Mutating an antibody against FliT

The target was the protein FliT, with this sequence: MATLEKQLYDANRAREVLENEVFIQVWADVEQELTKAWQESPARDVEGREKIFLTLQMLRKLHKAIQSTLDSGKLAEKELQHKKTLADRARGIWPQ

The binder was an antibody Fv, which started as: VH: EVQLVESGGGLVQPGGSLRLSCAASGFKFKYIVMNWVRQAPGKGLEWVGFIRTKLAGGTTEYSTSVKGRFTISRDNSKNTLYLQMNSLRAEDTAVYYCARRGNNGSFEFWGQGTLVTVSS VL: DIQMTQSPSSLSASVGDRVTITCRASSSLGPTHWYQQKPGKAPKLLIYDTSSLQSGVPSRFSGSGSGTDYTLTISSLQPEDFATYYCQQHYVEEFTFGQGTKLEIK

A model of the two together, with the target as the first chain:
């Protein structure tokens, strides 16, 4: 596989994850559970509240990493279409 | 049972606007990427666009033929998908389908469609 | 843009015939799905992921292909199979259908 084609392939795998109904529901449930735990925690429990916050940030970073793979494929798709256009123009200038 | 029911189609003049609705039932709408697909009379199918879930940012993607003129939105509290069509042209005349696509990119569930006719 | 070209555009056949419809994609990046559409009705998914049969679809339908070339085959045509058939593929952001193949009774 060329690098652009691999990026597009991987992006489709990432899209399948992000659009999976079970993944979406479980993610929402976990994020809500941690948010509720933070909201209900005592203000004096500074260490506990910080652990919840860092856990939420880590979950969001994981989601962003999957999204970044998808976004790279969006760019790869456009670049592949651009290469096709240039190849078609070159063939039209020098017919085969 | 998954059901998708489109409404809001009709006759509109070129340059006009129209908003379509799609009522969804039988599944957890808020967790599903939703699509619009259209078919001009006697012609083939053309994907119009989709809207992602709120978790994915609720972002939209459009075909080049409608980009800048059409806007897809959703109301998860009403299980309803919308298509706002502006600057309508004769070539936008079509039956508009609401569709749920599967994880693999196929369109497994379709509504019955609603006809939009753009004519002076 | 992704382009999907179906062949033939239309076809006349008799009940019992073996029918093959082809679909050529402009790029080799994903599986192909197949749909049946009867007049006045929404499309119905027949084959997904190139060769997997959708639930409730008769076994006379089959799909195959790889790269840019994909086929839908009906092994023994039945009266209810007269319809228009579409292939479909997608990139990350774009979904594209073939122009359709109309299958008519001879």
């Amino acid at each position: 596989m060329a690098t652009l084609e691999k990026q597009l392939y991987d992006a489709n795998r990432a899209r399948e994850v992000l659009e999976n109904e079970v993944f979406i529901q479980v993610w929402a449930d976990v994020e809500q559970e941690l948010t509720k735990a933070w909201q209900e925690s005592p203000a004096r429990d500074v260490e506990g509240r910080e652990k919840i916050f860092l856990t939420l940030q880590m979950l969001r970073k994981l989601h962003k990493a999957i999204q970044s793979t998808l976004d790279s494929g969006k760019l790869a798709e456009k670049e592949l279409q651009h290469k096709k256009t240039l190849a078609d123009r070159a063939r039209g200038i020098w017919p085969q | 049972e998954v059901q998708l029911v489109e409404s809001g189609g009709g006759l509109v003049q070129p340059g006009g606007s129209l908003r379509l609705s799609c009522a969804a039932s039988g599944f957890k709408f808020k967790y599903i990427v939703m699509n619009w697909v259209r078919q001009a009379p006697g012609k083939g199918l053309e994907w119009v666009g989709f809207i992602r879930t709120k978790l994915a940012g609720g972002t939209t993607e459009y075909s080049t033929s409608v980009k800048g003129r059409f806007t897809i939105s959703r109301d998860n509290s009403k299980n309803t998908l919308y298509l706002q069509m502006n600057s309508l042209r004769a070539e936008d005349t079509a039956v508009y389908y609401c569709a749920r696509r599967g994880n693999n990119g196929s369109f497994e569930f379709w509504g019955q469609g609603t006809l939009v006719t753009v004519s002076s | 843009d992704i382009q999907m070209t179906q062949s033939p555009s239309s076809l006349s056949a008799s009940v019992g015939d073996r029918v093959t419809i082809t679909c050529r994609a402009s790029s080799s990046l994903g599986p192909t799905h197949w749909y049946q559409q009867k007049p006045g009705k929404a499309p119905k998914l027949l084959i997904y992921d190139t060769s997997s049969l959708q639930s409730g679809v008769p076994s006379r339908f089959s799909g195959s292909g790889s790269g840019t070339d994909y086929t839908l085959t009906i092994s023994s045509l039945q009266p209810e199979d007269f319809a228009t058939y579409y292939c479909q593929q997608h990139y990350v952001e774009e979904f594209t259908f073939g122009q359709g193949t109309k299958l008519e009774i001879k």

The site lay almost entirely on helices. One stretch, from Glu5 to Ala28, mixed charged residues such as Arg15, Glu19 and Glu21 with hydrophobic ones such as Ile24 and Trp27. Another, from His63 to Lys84, included Lys74 and Glu77.

All structures and binding outcomes here were computed, not measured. Numbering runs sequentially along each chain rather than following an antibody scheme. Binder residues are marked heavy or light, and each mutant was built on the best design so far, the incumbent.

Against the starting design, heavy Asn103Ser likely won on binding and became the incumbent. In CDR-H3, the serine kept the asparagine's contact with target Glu16 and added Asn20. A smaller polar side chain may have fitted this surface more easily.

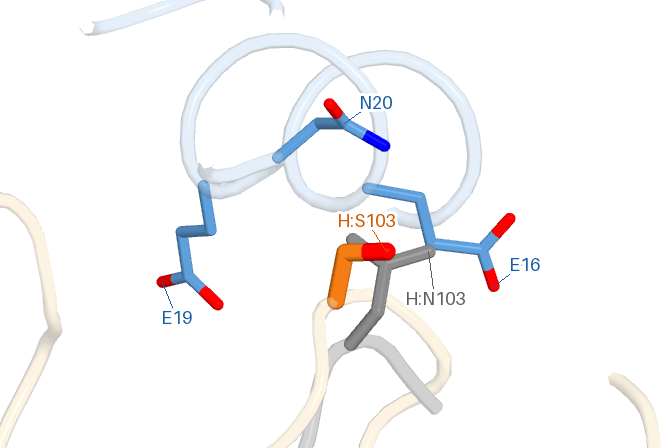
Heavy Asn103Ser near target Glu16, Glu19 and Asn20, with the old side chain gray, the new one orange and target residues blue. Throughout, dashed lines are the polar contacts of just the one model drawn; the description keeps to bonds found in a majority of the models.

With light His90Leu, binding was expected to fall sharply, and the mutation was dropped. The CDR-L3 histidine had only grazed target Asn12, Arg15 and Glu16, yet the mutant could not be placed reliably on the target. Leucine may have been a poor match for such polar neighbors.

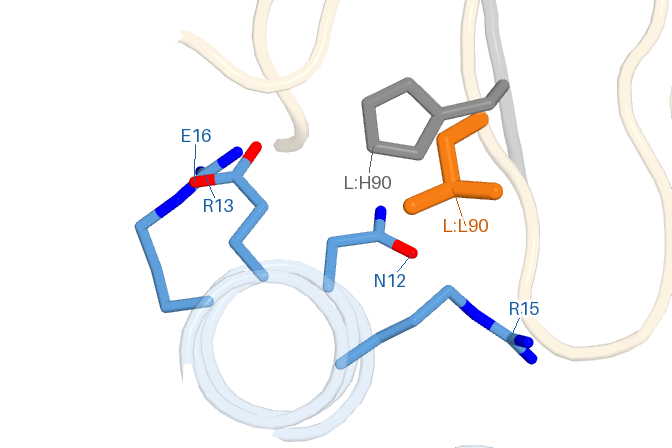
Light His90Leu near target Asn12, Arg13, Arg15 and Glu16.

Introducing heavy Leu55Phe and light Glu94Ser gave tighter predicted binding, and both were carried forward. In CDR-H2, the leucine had touched target Ile24 and Ala28, whereas the phenylalanine spread across Leu18, Phe23, Ile24, Trp27 and His63, a largely hydrophobic patch suited to a ring. In CDR-L3, the serine replaced a like-charge encounter with target Glu77 with a hydrogen bond. Either change could have driven the gain.

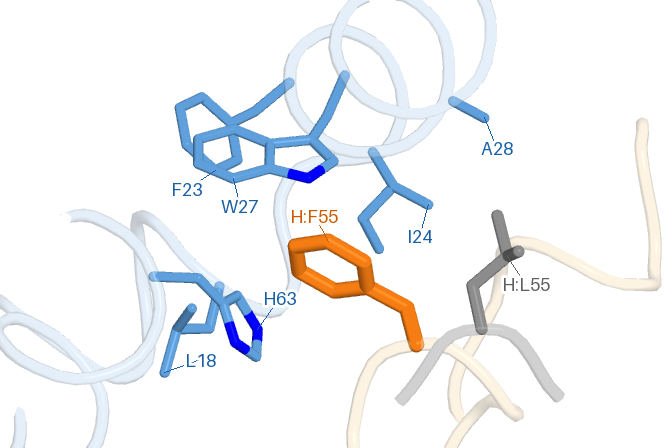
Heavy Leu55Phe near target Leu18, Phe23, Ile24, Trp27, Ala28 and His63.

When heavy Arg101Leu was introduced, the complex was predicted to be weaker, so the incumbent stayed. The CDR-H3 arginine had formed a salt bridge with target Glu19, which leucine only brushed. That bridge was apparently worth the arginine's closeness to target Arg15. Heavy Phe55 also slipped off part of its patch.

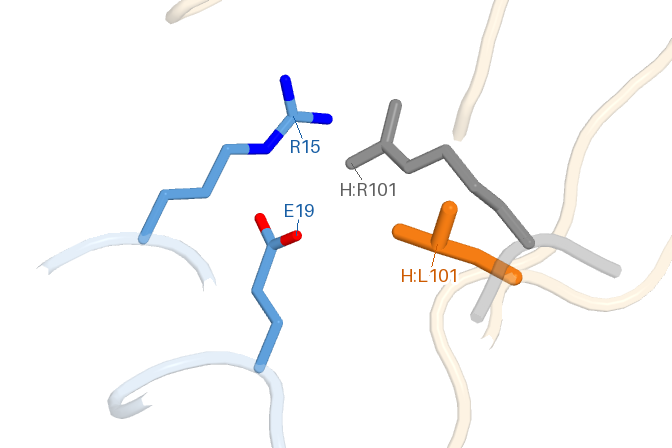
Heavy Arg101Leu near target Arg15 and Glu19.

With heavy Val33His and Arg100Gln, the binder likely ranked far below the incumbent. The CDR-H1 histidine kept the valine's contact with target Glu19 and added Ile24, but the CDR-H3 glutamine made no lasting contact where arginine had paired with target Glu21. The lost salt bridge was a plausible cause, though the bulkier histidine could also have been responsible.

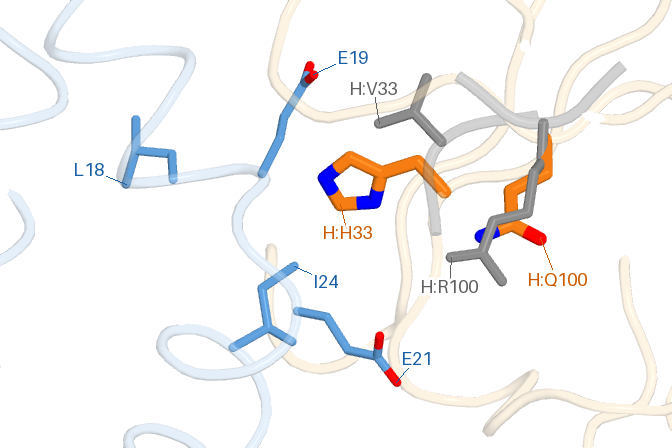
Heavy Val33His and Arg100Gln near target Leu18, Glu19, Glu21 and Ile24.

Against the incumbent, heavy Arg52Tyr likely lost on binding. It removed a positive charge in CDR-H2 from beside target Lys74, but the tyrosine scarcely reached target Glu19, and heavy Phe55 lost target Leu18 and Phe23. Easing the repulsion apparently did not make up for a poorer fit.

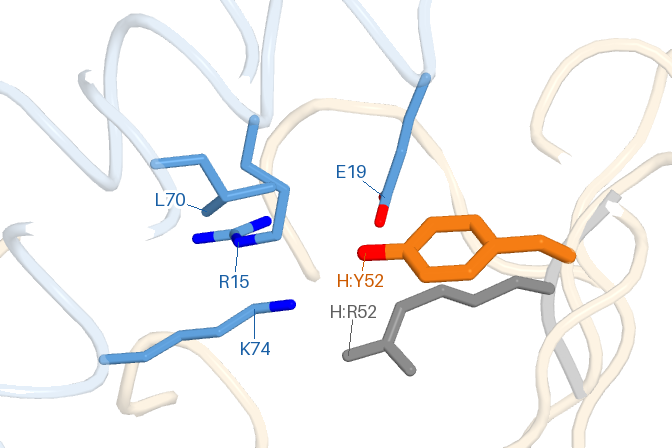
Heavy Arg52Tyr near target Arg15, Glu19, Leu70 and Lys74.

Once heavy Gly105Pro and light Leu29Gly were made, binding was expected to decrease, and neither was kept. The CDR-H3 proline rested against target Glu16, where glycine had only skimmed Arg15. In CDR-L1, the new glycine traded leucine's hydrophobic contact with target Leu8 for a backbone hydrogen bond to Asn12. Either the lost packing or the stiffer heavy loop could have cost binding.

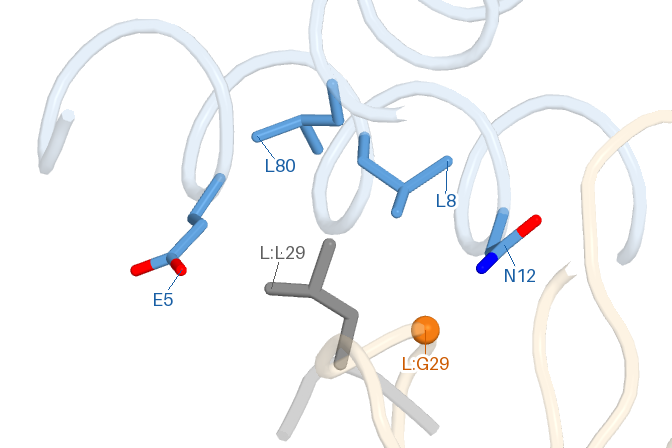
Light Leu29Gly near target Glu5, Leu8, Asn12 and Leu80.

Introducing heavy Phe55Lys with light Val92Thr and Ser94Thr gave much looser predicted binding. No dependable complex emerged, so the new contacts could not be read. The original light residues had both hydrogen-bonded to target Glu77. Putting a charge where the heavy chain's ring had covered a hydrophobic patch was a likely culprit, but it was not tested alone.

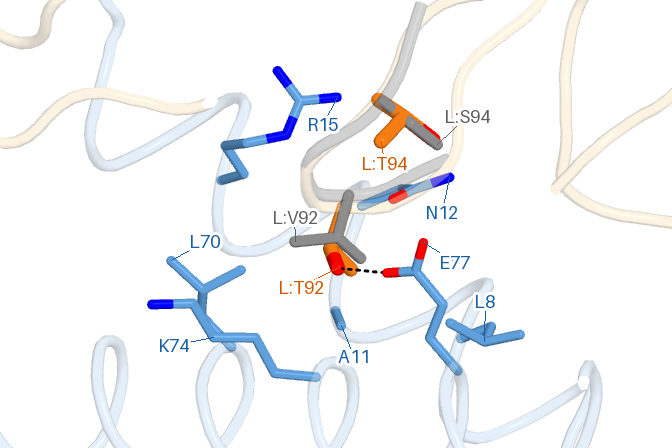
Light Val92Thr and Ser94Thr near target Leu8, Ala11, Asn12, Arg15, Leu70, Lys74 and Glu77.

When light Tyr91Ser and Glu93Asp were introduced, the modelled complex was weaker, and the incumbent stood. In CDR-L3, the serine hydrogen-bonded to target Glu77 where the tyrosine had lain against it, and the aspartate preserved the salt bridge to target Lys74. The loss of the ring's broad surface may have mattered more than the new bond.

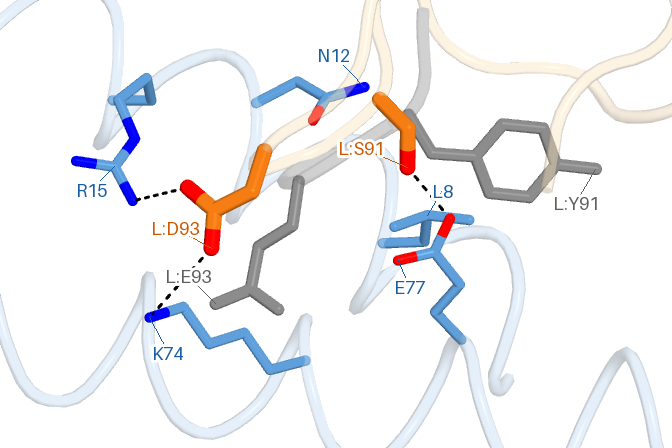
Light Tyr91Ser and Glu93Asp near target Leu8, Asn12, Arg15, Lys74 and Glu77.

With heavy Ile32Phe, the binder likely ranked above the incumbent and replaced it. Both side chains sat against target Glu21 from CDR-H1, and the ring may have covered it better. Elsewhere, light Glu93 gained contact with target Glu77 but lost its salt bridge to Lys74. The contacts did not clearly explain the gain.

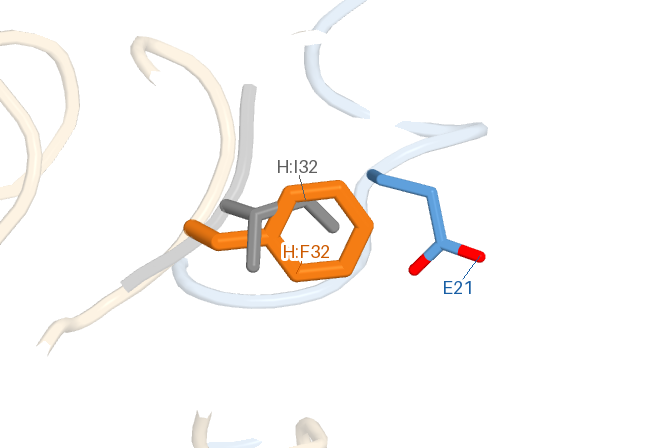
Heavy Ile32Phe near target Glu21.

Against this new incumbent, light Val92Ala likely lost on binding. The backbone hydrogen bond from CDR-L3 to target Glu77 survived, but the valine's contact with target Gly73 did not. Alanine was probably too small to fill the space.

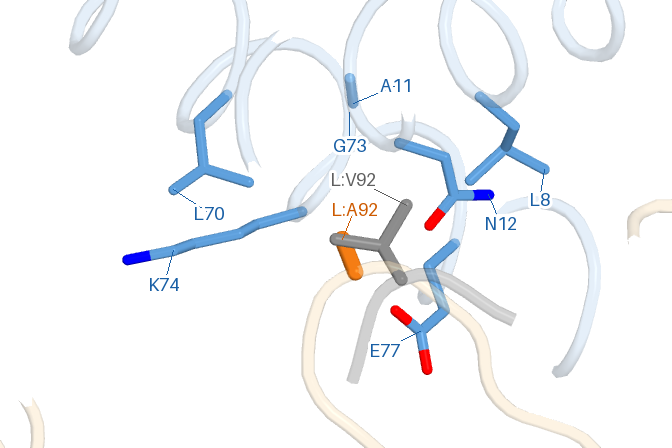
Light Val92Ala near target Leu8, Ala11, Asn12, Leu70, Gly73, Lys74 and Glu77.

Once heavy Gly105Asp was made, binding was expected to drop steeply. The aspartate gained a salt bridge with target Arg15, which glycine had hardly touched, but it also sat near the like charges of target Glu16 and Glu19. Heavy Ser103 lost its hold on all of these residues. Repulsion and a disturbed loop probably outweighed the bridge.

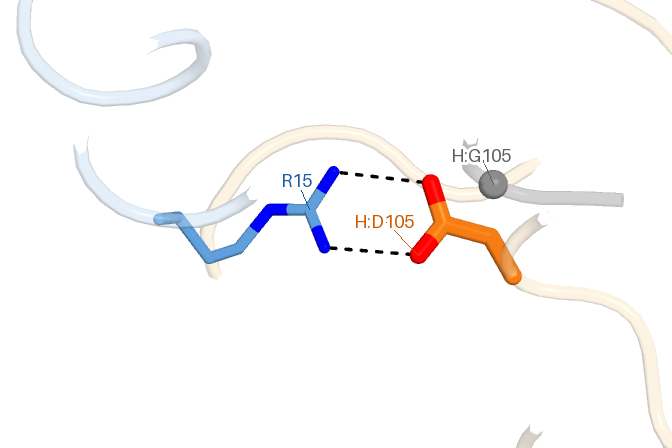
Heavy Gly105Asp near target Arg15.

Introducing heavy Phe55Met with light Val92Ile and Glu93Asn gave far looser predicted binding. The methionine kept target Phe23, Ile24 and Trp27 but gave up Leu18 and His63, including a backbone hydrogen bond to the latter. The isoleucine reached target Ala11, Asn12, Leu70 and Lys74 in place of Gly73, while the asparagine held target Glu77 but let go of Lys74. A busier light position 92 did not rescue the combination.

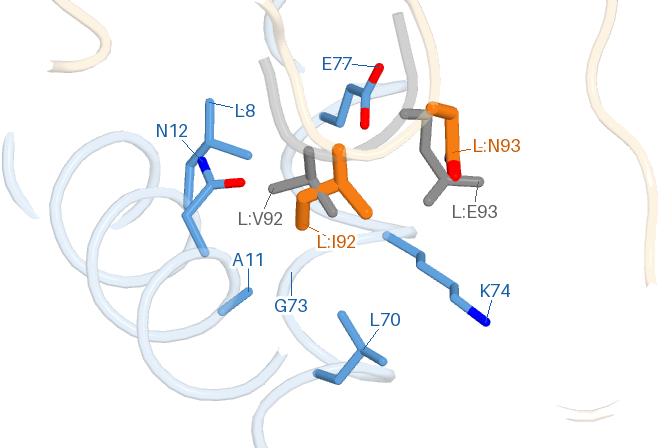
Light Val92Ile and Glu93Asn near target Leu8, Ala11, Asn12, Leu70, Gly73, Lys74 and Glu77.

When heavy Tyr31Asn, heavy Phe55Leu and light Glu93Asp were introduced, the predicted complex was much weaker. The CDR-H1 asparagine hydrogen-bonded to target Gln25 but lost the tyrosine's contact with Glu21, and the leucine fell short of target Leu18. The aspartate formed a salt bridge with target Lys74 but left Glu77. Shrinking these side chains together may have stripped away too much surface.

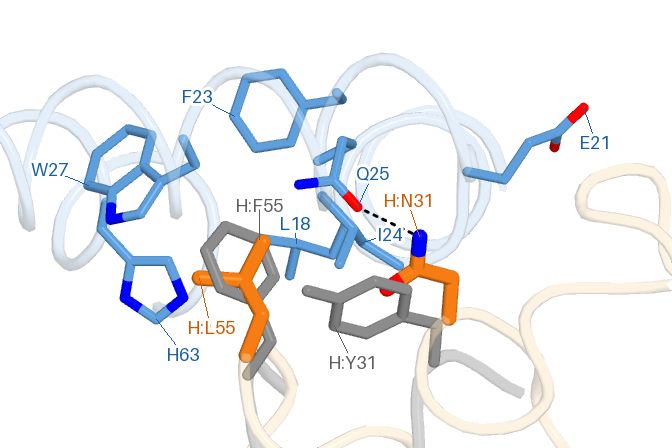
Heavy Phe55Leu and Tyr31Asn near target Leu18, Glu21, Phe23, Ile24, Gln25, Trp27 and His63.

With light Gly30Thr, Glu93Thr and Phe95Trp, the binder likely ranked above the incumbent, and all three were kept. Light Thr93 retained the glutamate's contacts with target Lys74 and Glu77 and added a hydrogen bond to Glu77, a natural partner for a hydroxyl. Light Trp95 lay against target Arg15, and light Thr30 just reached target Asn12, where neither predecessor had made steady contact. Their separate contributions were unknown.

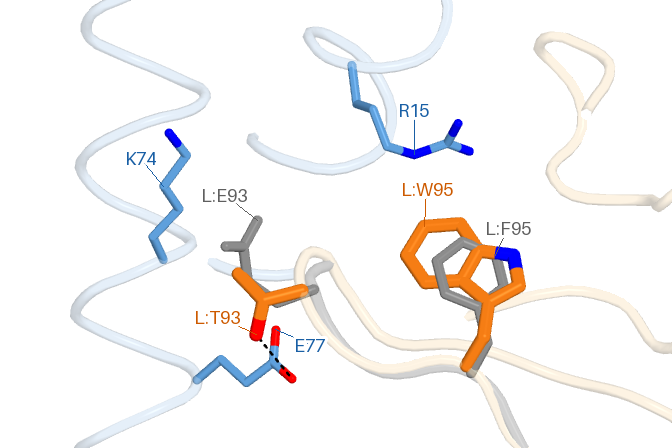
Light Glu93Thr and Phe95Trp near target Arg15, Lys74 and Glu77.

Against the incumbent, heavy Phe55Tyr with light Tyr91Phe likely lost on binding. Heavy Tyr55 moved toward target Ala28 and away from Leu18 and Phe23, perhaps because its hydroxyl suited the hydrophobic patch poorly. Light Phe91 kept target Leu8 and Glu77 but lost Leu80. Either loss could have been the cause.

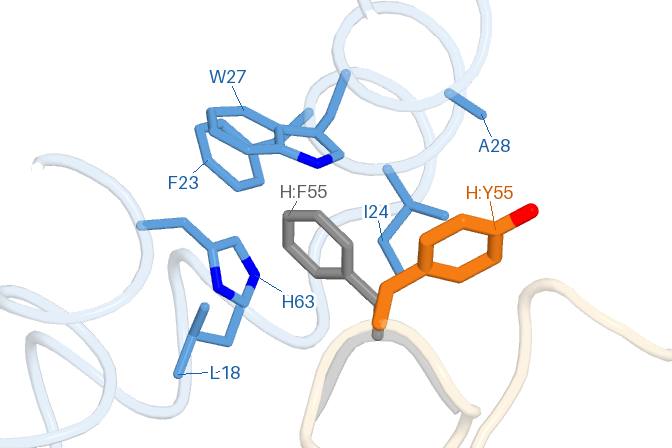
Heavy Phe55Tyr near target Leu18, Phe23, Ile24, Trp27, Ala28 and His63.

Once heavy Ser103Leu, light Thr30Ala and light Ser94Asn were made, binding was expected to fall sharply, and the incumbent remained. The mutant had no trustworthy placement on the target. Heavy Ser103 had nestled against target Arg15, Glu16 and Glu19, and light Ser94 had hydrogen-bonded to Glu77, while light Thr30 had contributed little contact. Larger side chains may not have fitted at the serines.

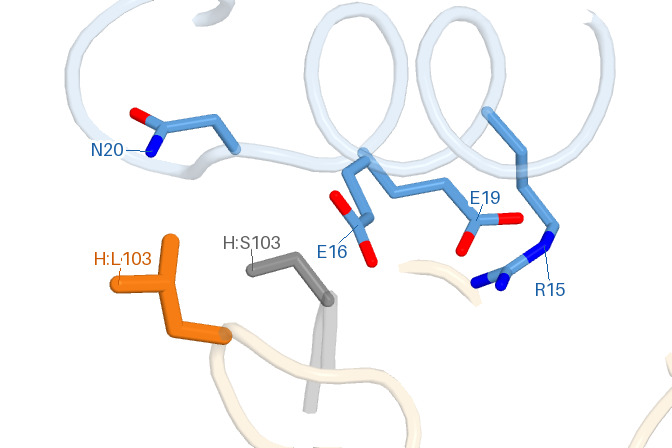
Heavy Ser103Leu near target Arg15, Glu16, Glu19 and Asn20.

The best design carried heavy Ile32Phe, Leu55Phe and Asn103Ser with light Gly30Thr, Glu93Thr, Glu94Ser and Phe95Trp. It was predicted to bind far better than the start, with a confidently modelled interface. Its sequence was: VH: EVQLVESGGGLVQPGGSLRLSCAASGFKFKYFVMNWVRQAPGKGLEWVGFIRTKFAGGTTEYSTSVKGRFTISRDNSKNTLYLQMNSLRAEDTAVYYCARRGSNGSFEFWGQGTLVTVSS VL: DIQMTQSPSSLSASVGDRVTITCRASSSLTPTHWYQQKPGKAPKLLIYDTSSLQSGVPSRFSGSGSGTDYTLTISSLQPEDFATYYCQQHYVTSWTFGQGTKLEIK

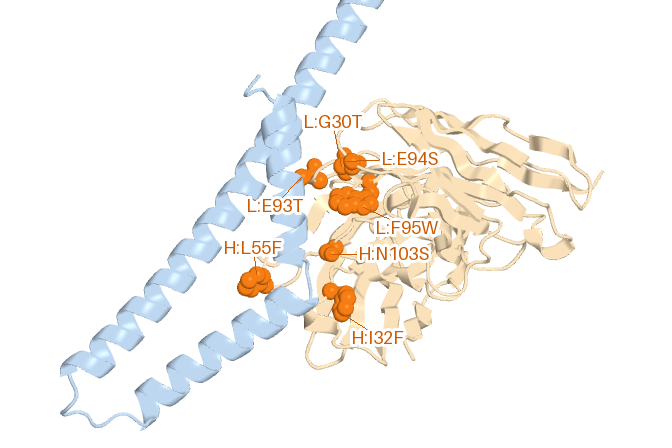
The final complex, with the target pale blue, the binder pale orange and side chains that differ from the start as orange spheres.

For this target, the predictions favored phenylalanine at heavy 55, covering the patch around target Leu18, Phe23 and Trp27. Every mutant that replaced it fared worse, although each carried other mutations too. They also favored aromatic rings at heavy 31 and 32 along target Glu21, Ile24 and Gln25, arginine at heavy 101 for target Glu19, and a small polar residue at heavy 103. On the light chain, the preferred arrangement had Leu29 and Tyr91 against target Leu8, valine at 92, hydroxyl side chains at 93 and 94 for target Glu77, and tryptophan at 95 against target Arg15.

The predictions argued against an acid at heavy 105, leucine at light 90, alanine at light 92, and giving up heavy Arg52 for tyrosine or Arg101 for leucine. More tentatively, they favored keeping heavy Val33 and Arg100, and avoiding trades of a well-seated ring for an extra hydrogen bond.